# A nanobody against a DUF3127 domain, mutation by mutation

The starting design is a 120-residue nanobody that sits across the strands and adjoining loops of its target, a DUF3127 domain-containing protein from the FCB group. All structures and binding outcomes here come from computation, not measurement.

Target: MDLKITGTVKKLLEEQSGESQKGPWRKQEFILETEGNYPKQICIVQWGDNIDSFGVQIDERVTVSIDIASREYNERWYTDVKAWKVEREGSGGTPPMPDDEPFPDPAESGDGDGDGDDGLPF

Starting nanobody: QVQLQESGGGLVQAGGSLRLSCAASGSTFTFDIMGWYRQAPGKQRELVAHSDYGGFTYYADSVKGRFTISRDNAKNTVYLQMNSLKPEDTAVYYCNALRFLPGGDENHYWGQGTQVTVSS

The predicted pose of the binder on its target:
Amino acid sequence: MDLKITGTVKKLLEEQSGESQKGPWRKQEFILETEGNYPKQICIVQWGDNIDSFGVQIDERVTVSIDIASREYNERWYTDVKAWKVEREGSGGTPPMPDDEPFPDPAESGDGDGDGDDGLPF
Amino acid sequence: QVQLQESGGGLVQAGGSLRLSCAASGSTFTFDIMGWYRQAPGKQRELVAHSDYGGFTYYADSVKGRFTISRDNAKNTVYLQMNSLKPEDTAVYYCNALRFLPGGDENHYWGQGTQVTVSS
Repeated sequence: MDLKITGTVKKLLEEQSGESQKGPWRKQEFILETEGNYPKQICIVQWGDNIDSFGVQIDERVTVSIDIASREYNERWYTDVKAWKVEREGSGGTPPMPDDEPFPDPAESGDGDGDGDDGLPF
Repeated sequence: QVQLQESGGGLVQAGGSLRLSCAASGSTFTFDIMGWYRQAPGKQRELVAHSDYGGFTYYADSVKGRFTISRDNAKNTVYLQMNSLKPEDTAVYYCNALRFLPGGDENHYWGQGTQVTVSS
């Protein structure tokens, strides 16, 4: 079941980072204000590279796909609202940089520039 | 590197009071939980008290009403006020800080401990 919330980004909280046995981690929360006559504010968490790929900005209207989960610690339950997808209305504007941008940008195509190999094994 | 430094331990007579402090340094993040564990000789380490970032507190039954935990999030510091101390409170007290991570994982950080000795 997909849970989605549409709203306006009202605040970006400070990004945090650290180390774990599974490697480095990054966390950033943002406050999403829902639409309607009685808006609610929701603190939504993003982890790792999602922070960069979601690219959430203040005042942006987004639809966020969320995962809600809780953990217990010493008889108290802690709930996170985690973003796993962010969609935008009006992602207009043409990508053509009018003049000299080579297609594609070298920085973001680093992982998307696969040599095609149809040999999934297996 | 995250380091936790306890202070305030020592020798006190039964019925007395001590205040423990624990300051965290080297962290570029906030802790979800900070608190205190203790270990007496020959016993397992046990939770004494903890406080989450939002101010909720938990106490072991053996210390309720006598101990008070408090936390200064801006200083990354947790305190334990120990009143009406008893000889059975004698233990090494360890500061603990906890960070929740994805997938139900968590990082624990521990201090080196401070001795509390309560004489009768």

Numbering is sequential along each chain, with no antibody scheme, and residues are the nanobody's unless assigned to the target.

CDR1 lies along target residues Gln16 to Gly18. In CDR2, Asp52 and Phe56 meet target Arg76, while His50 touches target Tyr73 and Asn74. CDR3 sets Phe100 against target Arg71, Tyr73 and Tyr78, Leu101 against target Trp25, and Pro102 against target Trp47. Each mutant is built on the best design so far, the incumbent, and compared with it.

## 1. Asp52Asn/Tyr109Thr

Taken as a pair, Asp52Asn/Tyr109Thr is predicted to disfavor binding strongly. Asn52 keeps the hydrogen bond to target Tyr78 but, being neutral, loses the salt bridge to target Arg76, and several CDR1 contacts go too. Tyr109 only grazes the target, so the missing charge is the likelier cause.

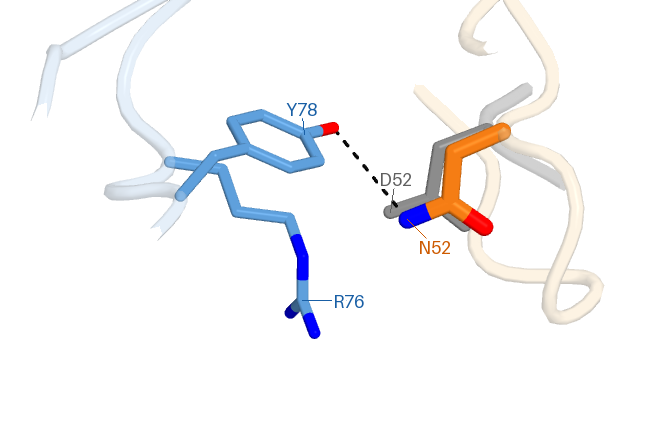
Asp52Asn beside target Arg76 and Tyr78, with the old side chain gray, the new one orange and target residues blue. Throughout, dashed lines are the polar contacts of just the one model drawn; the text follows the consensus of the predictions, so the two can differ.

## 2. Phe56Ser/Leu101Phe

Predicted binding under Phe56Ser/Leu101Phe is impaired. Ser56 trades ring packing on target Arg76 for a hydrogen bond. Phe101 reaches more of the target, adding its Ser20 and Trp47, but Asn107 loses its bond to the backbone of target Glu19. The added contacts apparently do not repay these losses.

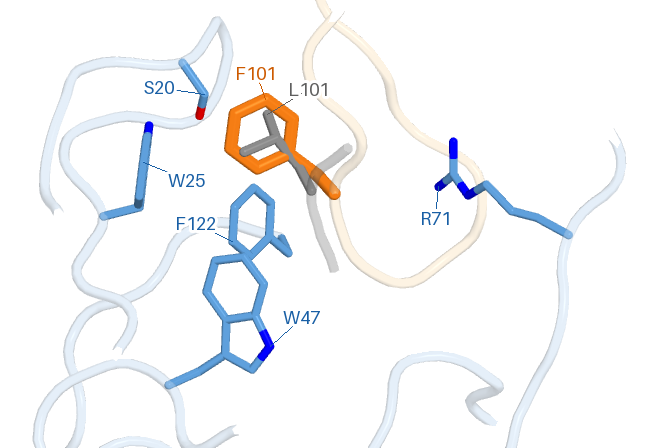
Leu101Phe among target Ser20, Trp25, Trp47 and Arg71.

## 3. Phe100Asn/Leu101Ala

Carrying Phe100Asn/Leu101Ala, the modelled complex appears far less stable than the incumbent. Two hydrophobic side chains that cover target Tyr73, Tyr78 and Trp25 give way to smaller ones, and the nanobody can no longer be placed reliably. Together they probably anchor the interface.

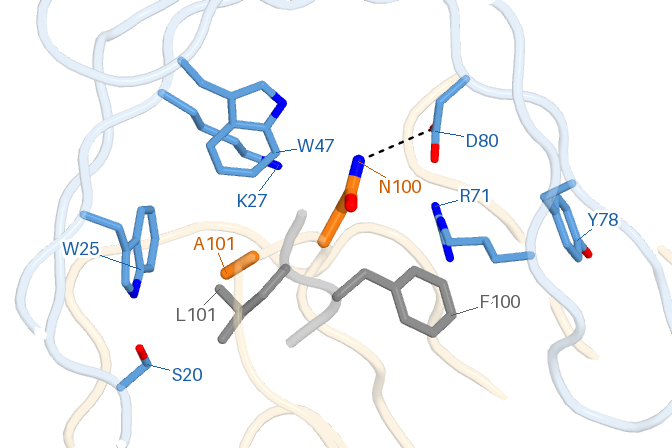
Phe100Asn/Leu101Ala with target Trp25, Trp47, Arg71 and Tyr78.

## 4. Pro102Gln/Tyr109Trp

Together, Pro102Gln/Tyr109Trp appears binding-neutral in the prediction. Gln102 rests against target Trp47 as proline does, and Trp109 finds no lasting partner. Both positions seem to allow some latitude, but the starting design remains the incumbent.

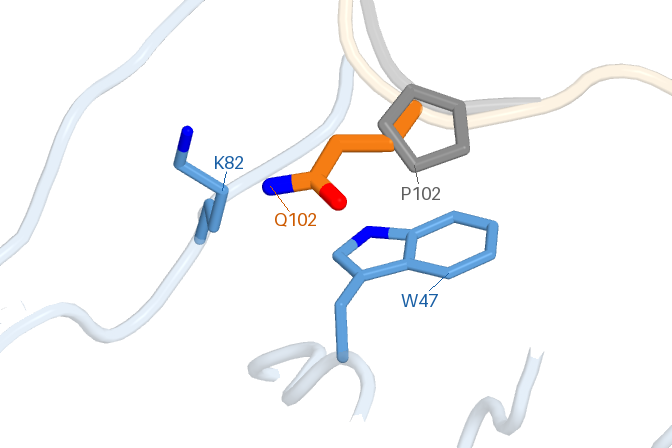
Pro102Gln near target Trp47 and Lys82.

## 5. Asp52Ser/Phe56Pro

Under Asp52Ser/Phe56Pro, computed binding is weaker. Ser52 still hydrogen-bonds to target Tyr78 and Pro56 still touches target Arg76, but the salt bridge is gone, as is the bond from His50 to target Asn74. This again suggests that the charge at 52 matters, though proline may also strain CDR2.

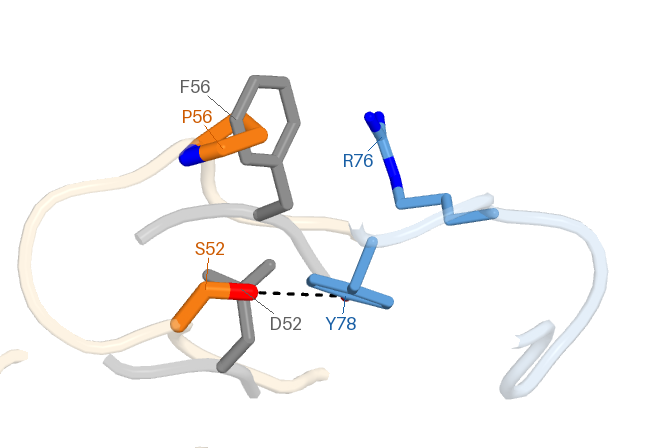
Asp52Ser/Phe56Pro beside target Arg76 and Tyr78.

## 6. Phe56Tyr/Leu101Tyr

With Phe56Tyr/Leu101Tyr, the complex is predicted to be less stable than the incumbent. The tyrosines keep the existing contacts, including those with target Arg76 and Trp25, yet Asn107 again lets go of target Glu19. Both mutants with a ring at 101 share that loss, hinting that bulk there disturbs the loop.

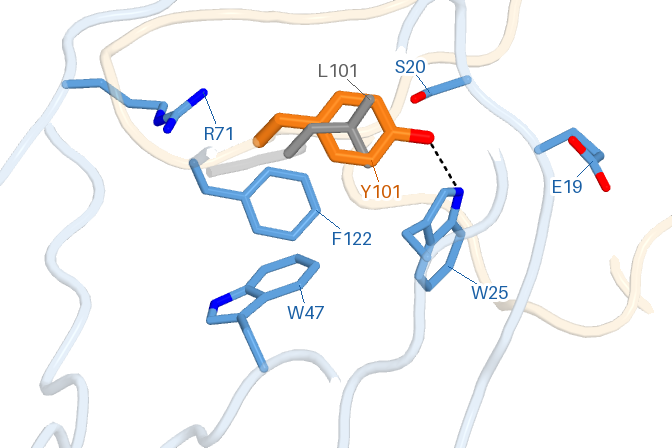
Leu101Tyr with target Glu19, Trp25, Trp47 and Arg71.

## 7. Phe56Tyr/Arg99Thr

As a pair, Phe56Tyr/Arg99Thr is predicted to favor binding, and this mutant becomes the incumbent. Arg99 hydrogen-bonds to target Gln16 but puts a positive charge near target Lys27. Thr99 gives up the bond and the charge while staying against target Trp25, and Leu101 now reaches target Trp47. Since Tyr56 simply stays on target Arg76, relief of repulsion is plausible, although neither mutation is tested alone.

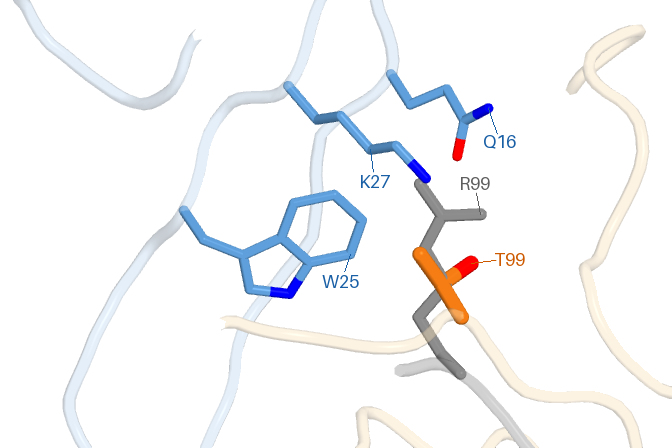
Arg99Thr near target Gln16, Trp25 and Lys27.

## 8. Leu101Tyr/Pro102Met

Modelled binding under Leu101Tyr/Pro102Met is severely impaired. Met102 stays on target Trp47, but Tyr101 leaves the target's Trp25 for its Ser20 and Lys22. The backbones of residues 101 and 105 both lose their hydrogen bonds to target Arg71. A bulky ring, with no proline beside it to stiffen the loop, may reshape CDR3.

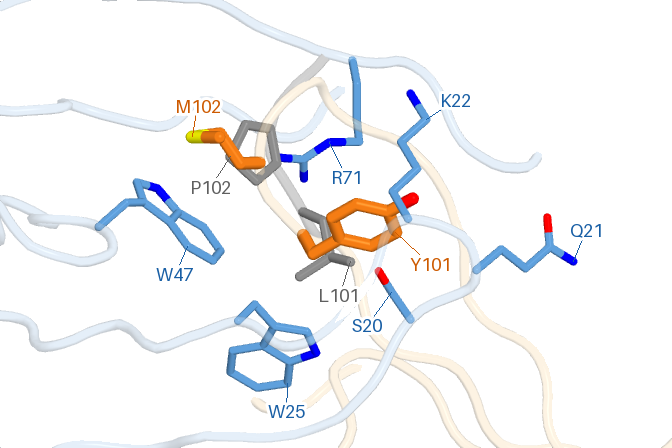
Leu101Tyr/Pro102Met among target Ser20, Lys22, Trp25, Trp47 and Arg71.

## 9. Phe100Ile/Leu101Val

Carrying Phe100Ile/Leu101Val, the computed complex looks far less stable than the incumbent. No dependable binding geometry emerges, so there are no new contacts to read. Hydrophobicity alone seems insufficient: these smaller, beta-branched side chains probably cannot cover the target's aromatic surface as phenylalanine and leucine do.

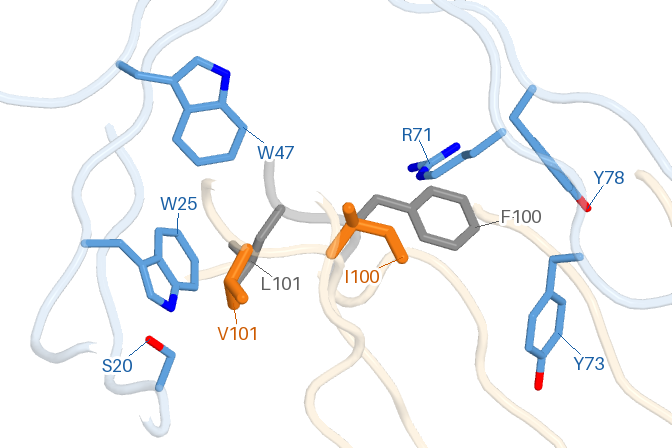
Phe100Ile/Leu101Val with target Trp25, Trp47, Tyr73 and Tyr78.

## 10. Tyr56Phe/Asp105Lys

Taken together, Tyr56Phe/Asp105Lys is expected to disfavor binding. Lys105 keeps the backbone bond to target Arg71 but replaces a salt bridge to target Lys22 with two neighboring positive charges. Phe56 still lies on target Arg76, so the charge reversal is the more obvious suspect.

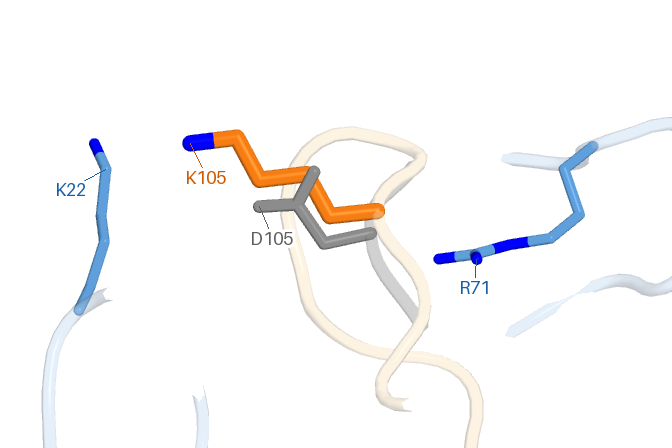
Asp105Lys beside target Lys22 and Arg71.

## 11. Tyr58Lys/Phe100Asp

Under Tyr58Lys/Phe100Asp, predicted binding falls sharply. Lys58 forms a salt bridge with target Glu75, and Asp100 another with target Arg71. However, position 100 abandons target Tyr73 and Tyr78, its new charge lies near target Asp80, and the nanobody shifts. The ion pairs appear to be poor compensation for aromatic packing.

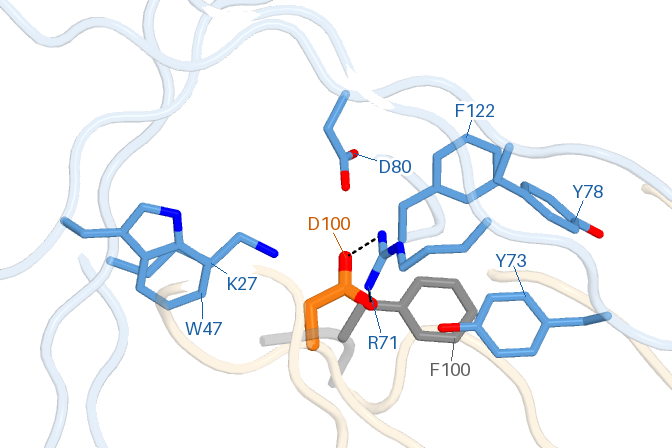
Phe100Asp among target Trp47, Arg71, Tyr73, Tyr78 and Asp80.

## 12. Tyr56Leu/Glu106Val

With Tyr56Leu/Glu106Val, the modelled complex is much less stable than the incumbent. Leu56 still touches target Arg76 and Val106 target Tyr73, while His50 loses that tyrosine and Asn107 a hydrogen bond to target Trp25. A flat ring may suit arginine better than leucine does, but the contacts do not explain so large a drop.

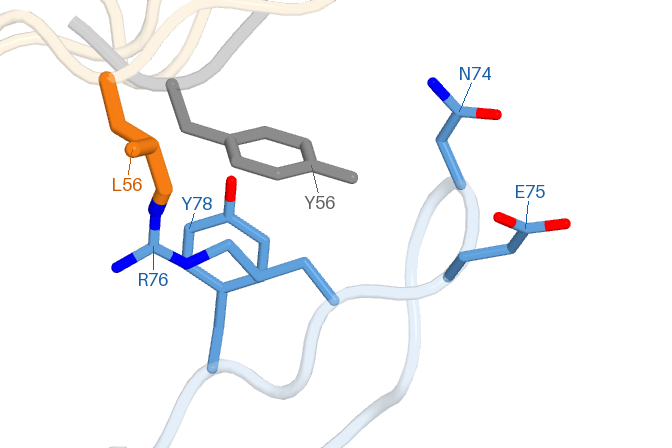
Tyr56Leu near target Asn74, Glu75, Arg76 and Tyr78.

## 13. Thr30Asp/His50Leu

In combination, Thr30Asp/His50Leu is predicted to favor binding, and both mutations are carried forward. Where Thr30 only brushes target Gln16, Asp30 hydrogen-bonds to it through backbone and side chain, and Thr28 bonds to the backbone of target Ser17. Leu50 gives up a hydrogen bond but stays against target Tyr73 and Asn74. The gain could reflect a better seated CDR1, a more hydrophobic neighbor for that tyrosine, or both.

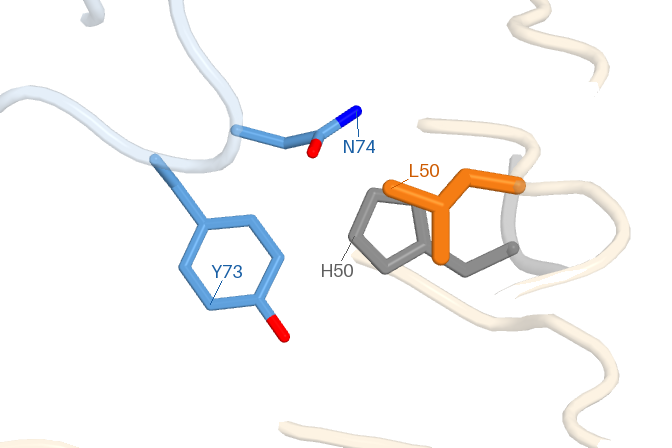
His50Leu beside target Tyr73 and Asn74.

## 14. Asp30Pro/Asp105Gly

Computed binding under Asp30Pro/Asp105Gly is greatly impaired. Pro30, lacking both a carboxylate and a backbone NH, loses hold of target Gln16, and Thr28 loses its bonds to target Ser17. Gly105 keeps the backbone bond to target Arg71 but cannot pair with target Lys22. Losses in both loops probably contribute.

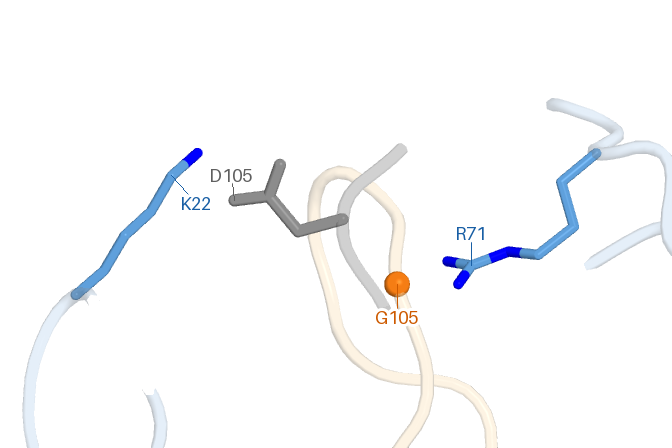
Asp105Gly near target Lys22 and Arg71.

## 15. Asp30Ser/Tyr56Phe

Carrying Asp30Ser/Tyr56Phe, the complex is predicted to be less stable than the incumbent. Ser30 hardly reaches target Gln16, and the main-chain pairing of Thr28 with target Ser17 breaks. Phe56 stays on target Arg76, so a looser CDR1 is the simplest reading, though the missing hydroxyl may matter too.

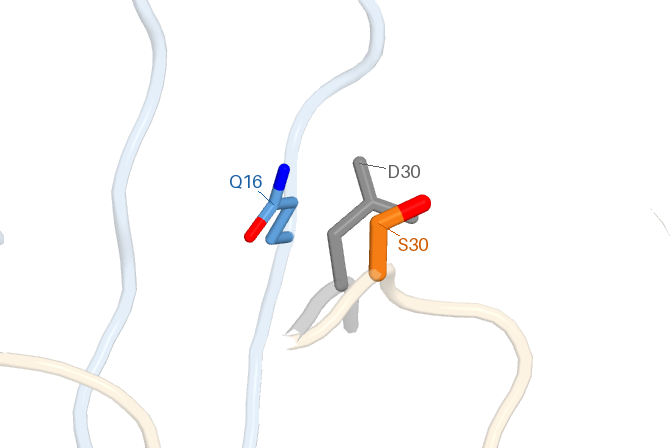
Asp30Ser beside target Gln16.

## 16. Thr99Val/Asn107Gln

Jointly, Thr99Val/Asn107Gln is expected to favor binding, and this mutant takes over as incumbent. Thr99 by now only skims target Trp25, whereas Val99, with a methyl in place of the hydroxyl, settles against the ring. Gln107 moves its hydrogen bond along the target backbone from Glu19 to Gln21, and Leu101 regains target Trp47. Better coverage of the tryptophans may explain the gain, but either mutation could be responsible.

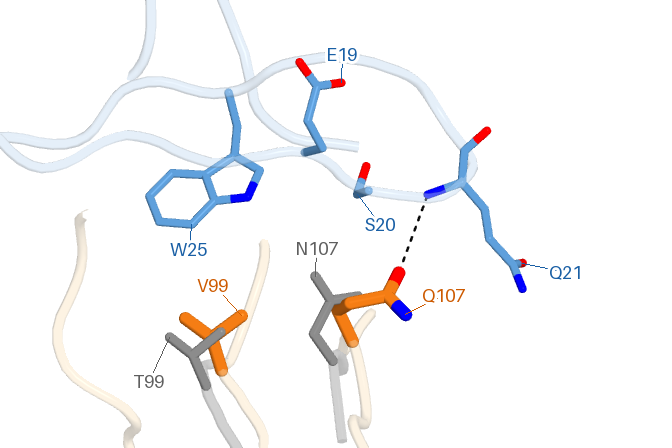
Thr99Val/Asn107Gln with target Glu19, Ser20, Gln21 and Trp25.

## 17. Thr28Gly/Ile33Phe

Under Thr28Gly/Ile33Phe, predicted binding is far weaker. Gly28 loses the hydrogen bond to target Ser17. Phe33 touches target Tyr73 and Tyr78 as isoleucine does, but Leu50 slips off the former, Asp52 loses its salt bridge to target Arg76, and Asp30 its backbone bond to target Gln16. The ring may crowd CDR2 while glycine loosens CDR1.

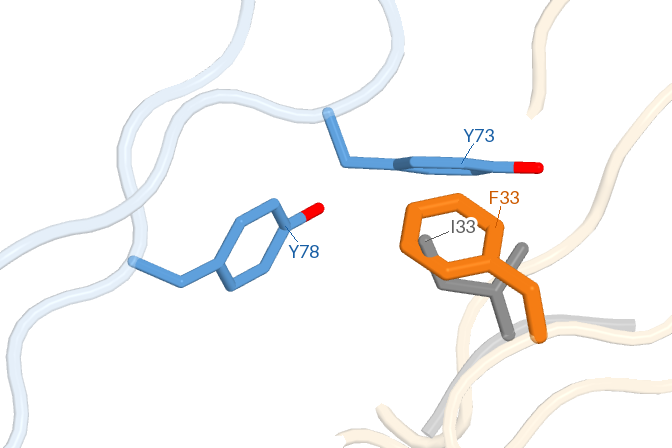
Ile33Phe beside target Tyr73 and Tyr78.

## The final design and what this target wants

The best design is mutant 16, which differs from the start by Thr30Asp/His50Leu/Phe56Tyr/Arg99Val/Asn107Gln. It is predicted to bind far better than the starting nanobody, through a confidently modelled interface.

Final nanobody: QVQLQESGGGLVQAGGSLRLSCAASGSTFDFDIMGWYRQAPGKQRELVALSDYGGYTYYADSVKGRFTISRDNAKNTVYLQMNSLKPEDTAVYYCNALVFLPGGDEQHYWGQGTQVTVSS

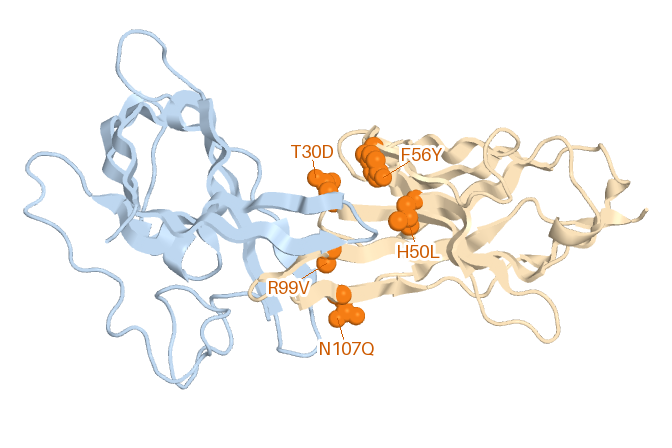
The whole final complex, with the target pale blue, the nanobody pale orange and the side chains that differ from the start as orange spheres.

Because the mutations come in pairs, preferences at single positions are inferences. Above all, the predictions favor a well-fitted hydrophobic center: Phe100 against target Arg71, Tyr73 and Tyr78, and Leu101 across target Trp25 and Trp47. Moderately sized aliphatic residues surround it, with Val99 on target Trp25 and Ile33 and Leu50 on target Tyr73.

At the rim, they favor aspartates at 52 and 105 to pair with target Arg76 and Lys22, and tyrosine at 56 against that same arginine. Thr28, Asp30 and Gln107 supply hydrogen bonds to target Ser17, Gln16 and Gln21, respectively. Positions 102 and 109 may tolerate some change.

The predictions argue against replacing the ring at 100, putting rings at 33 or 101, shrinking Leu101, removing those three aspartates, or placing positive charge at 99 or 105 beside the target's lysines.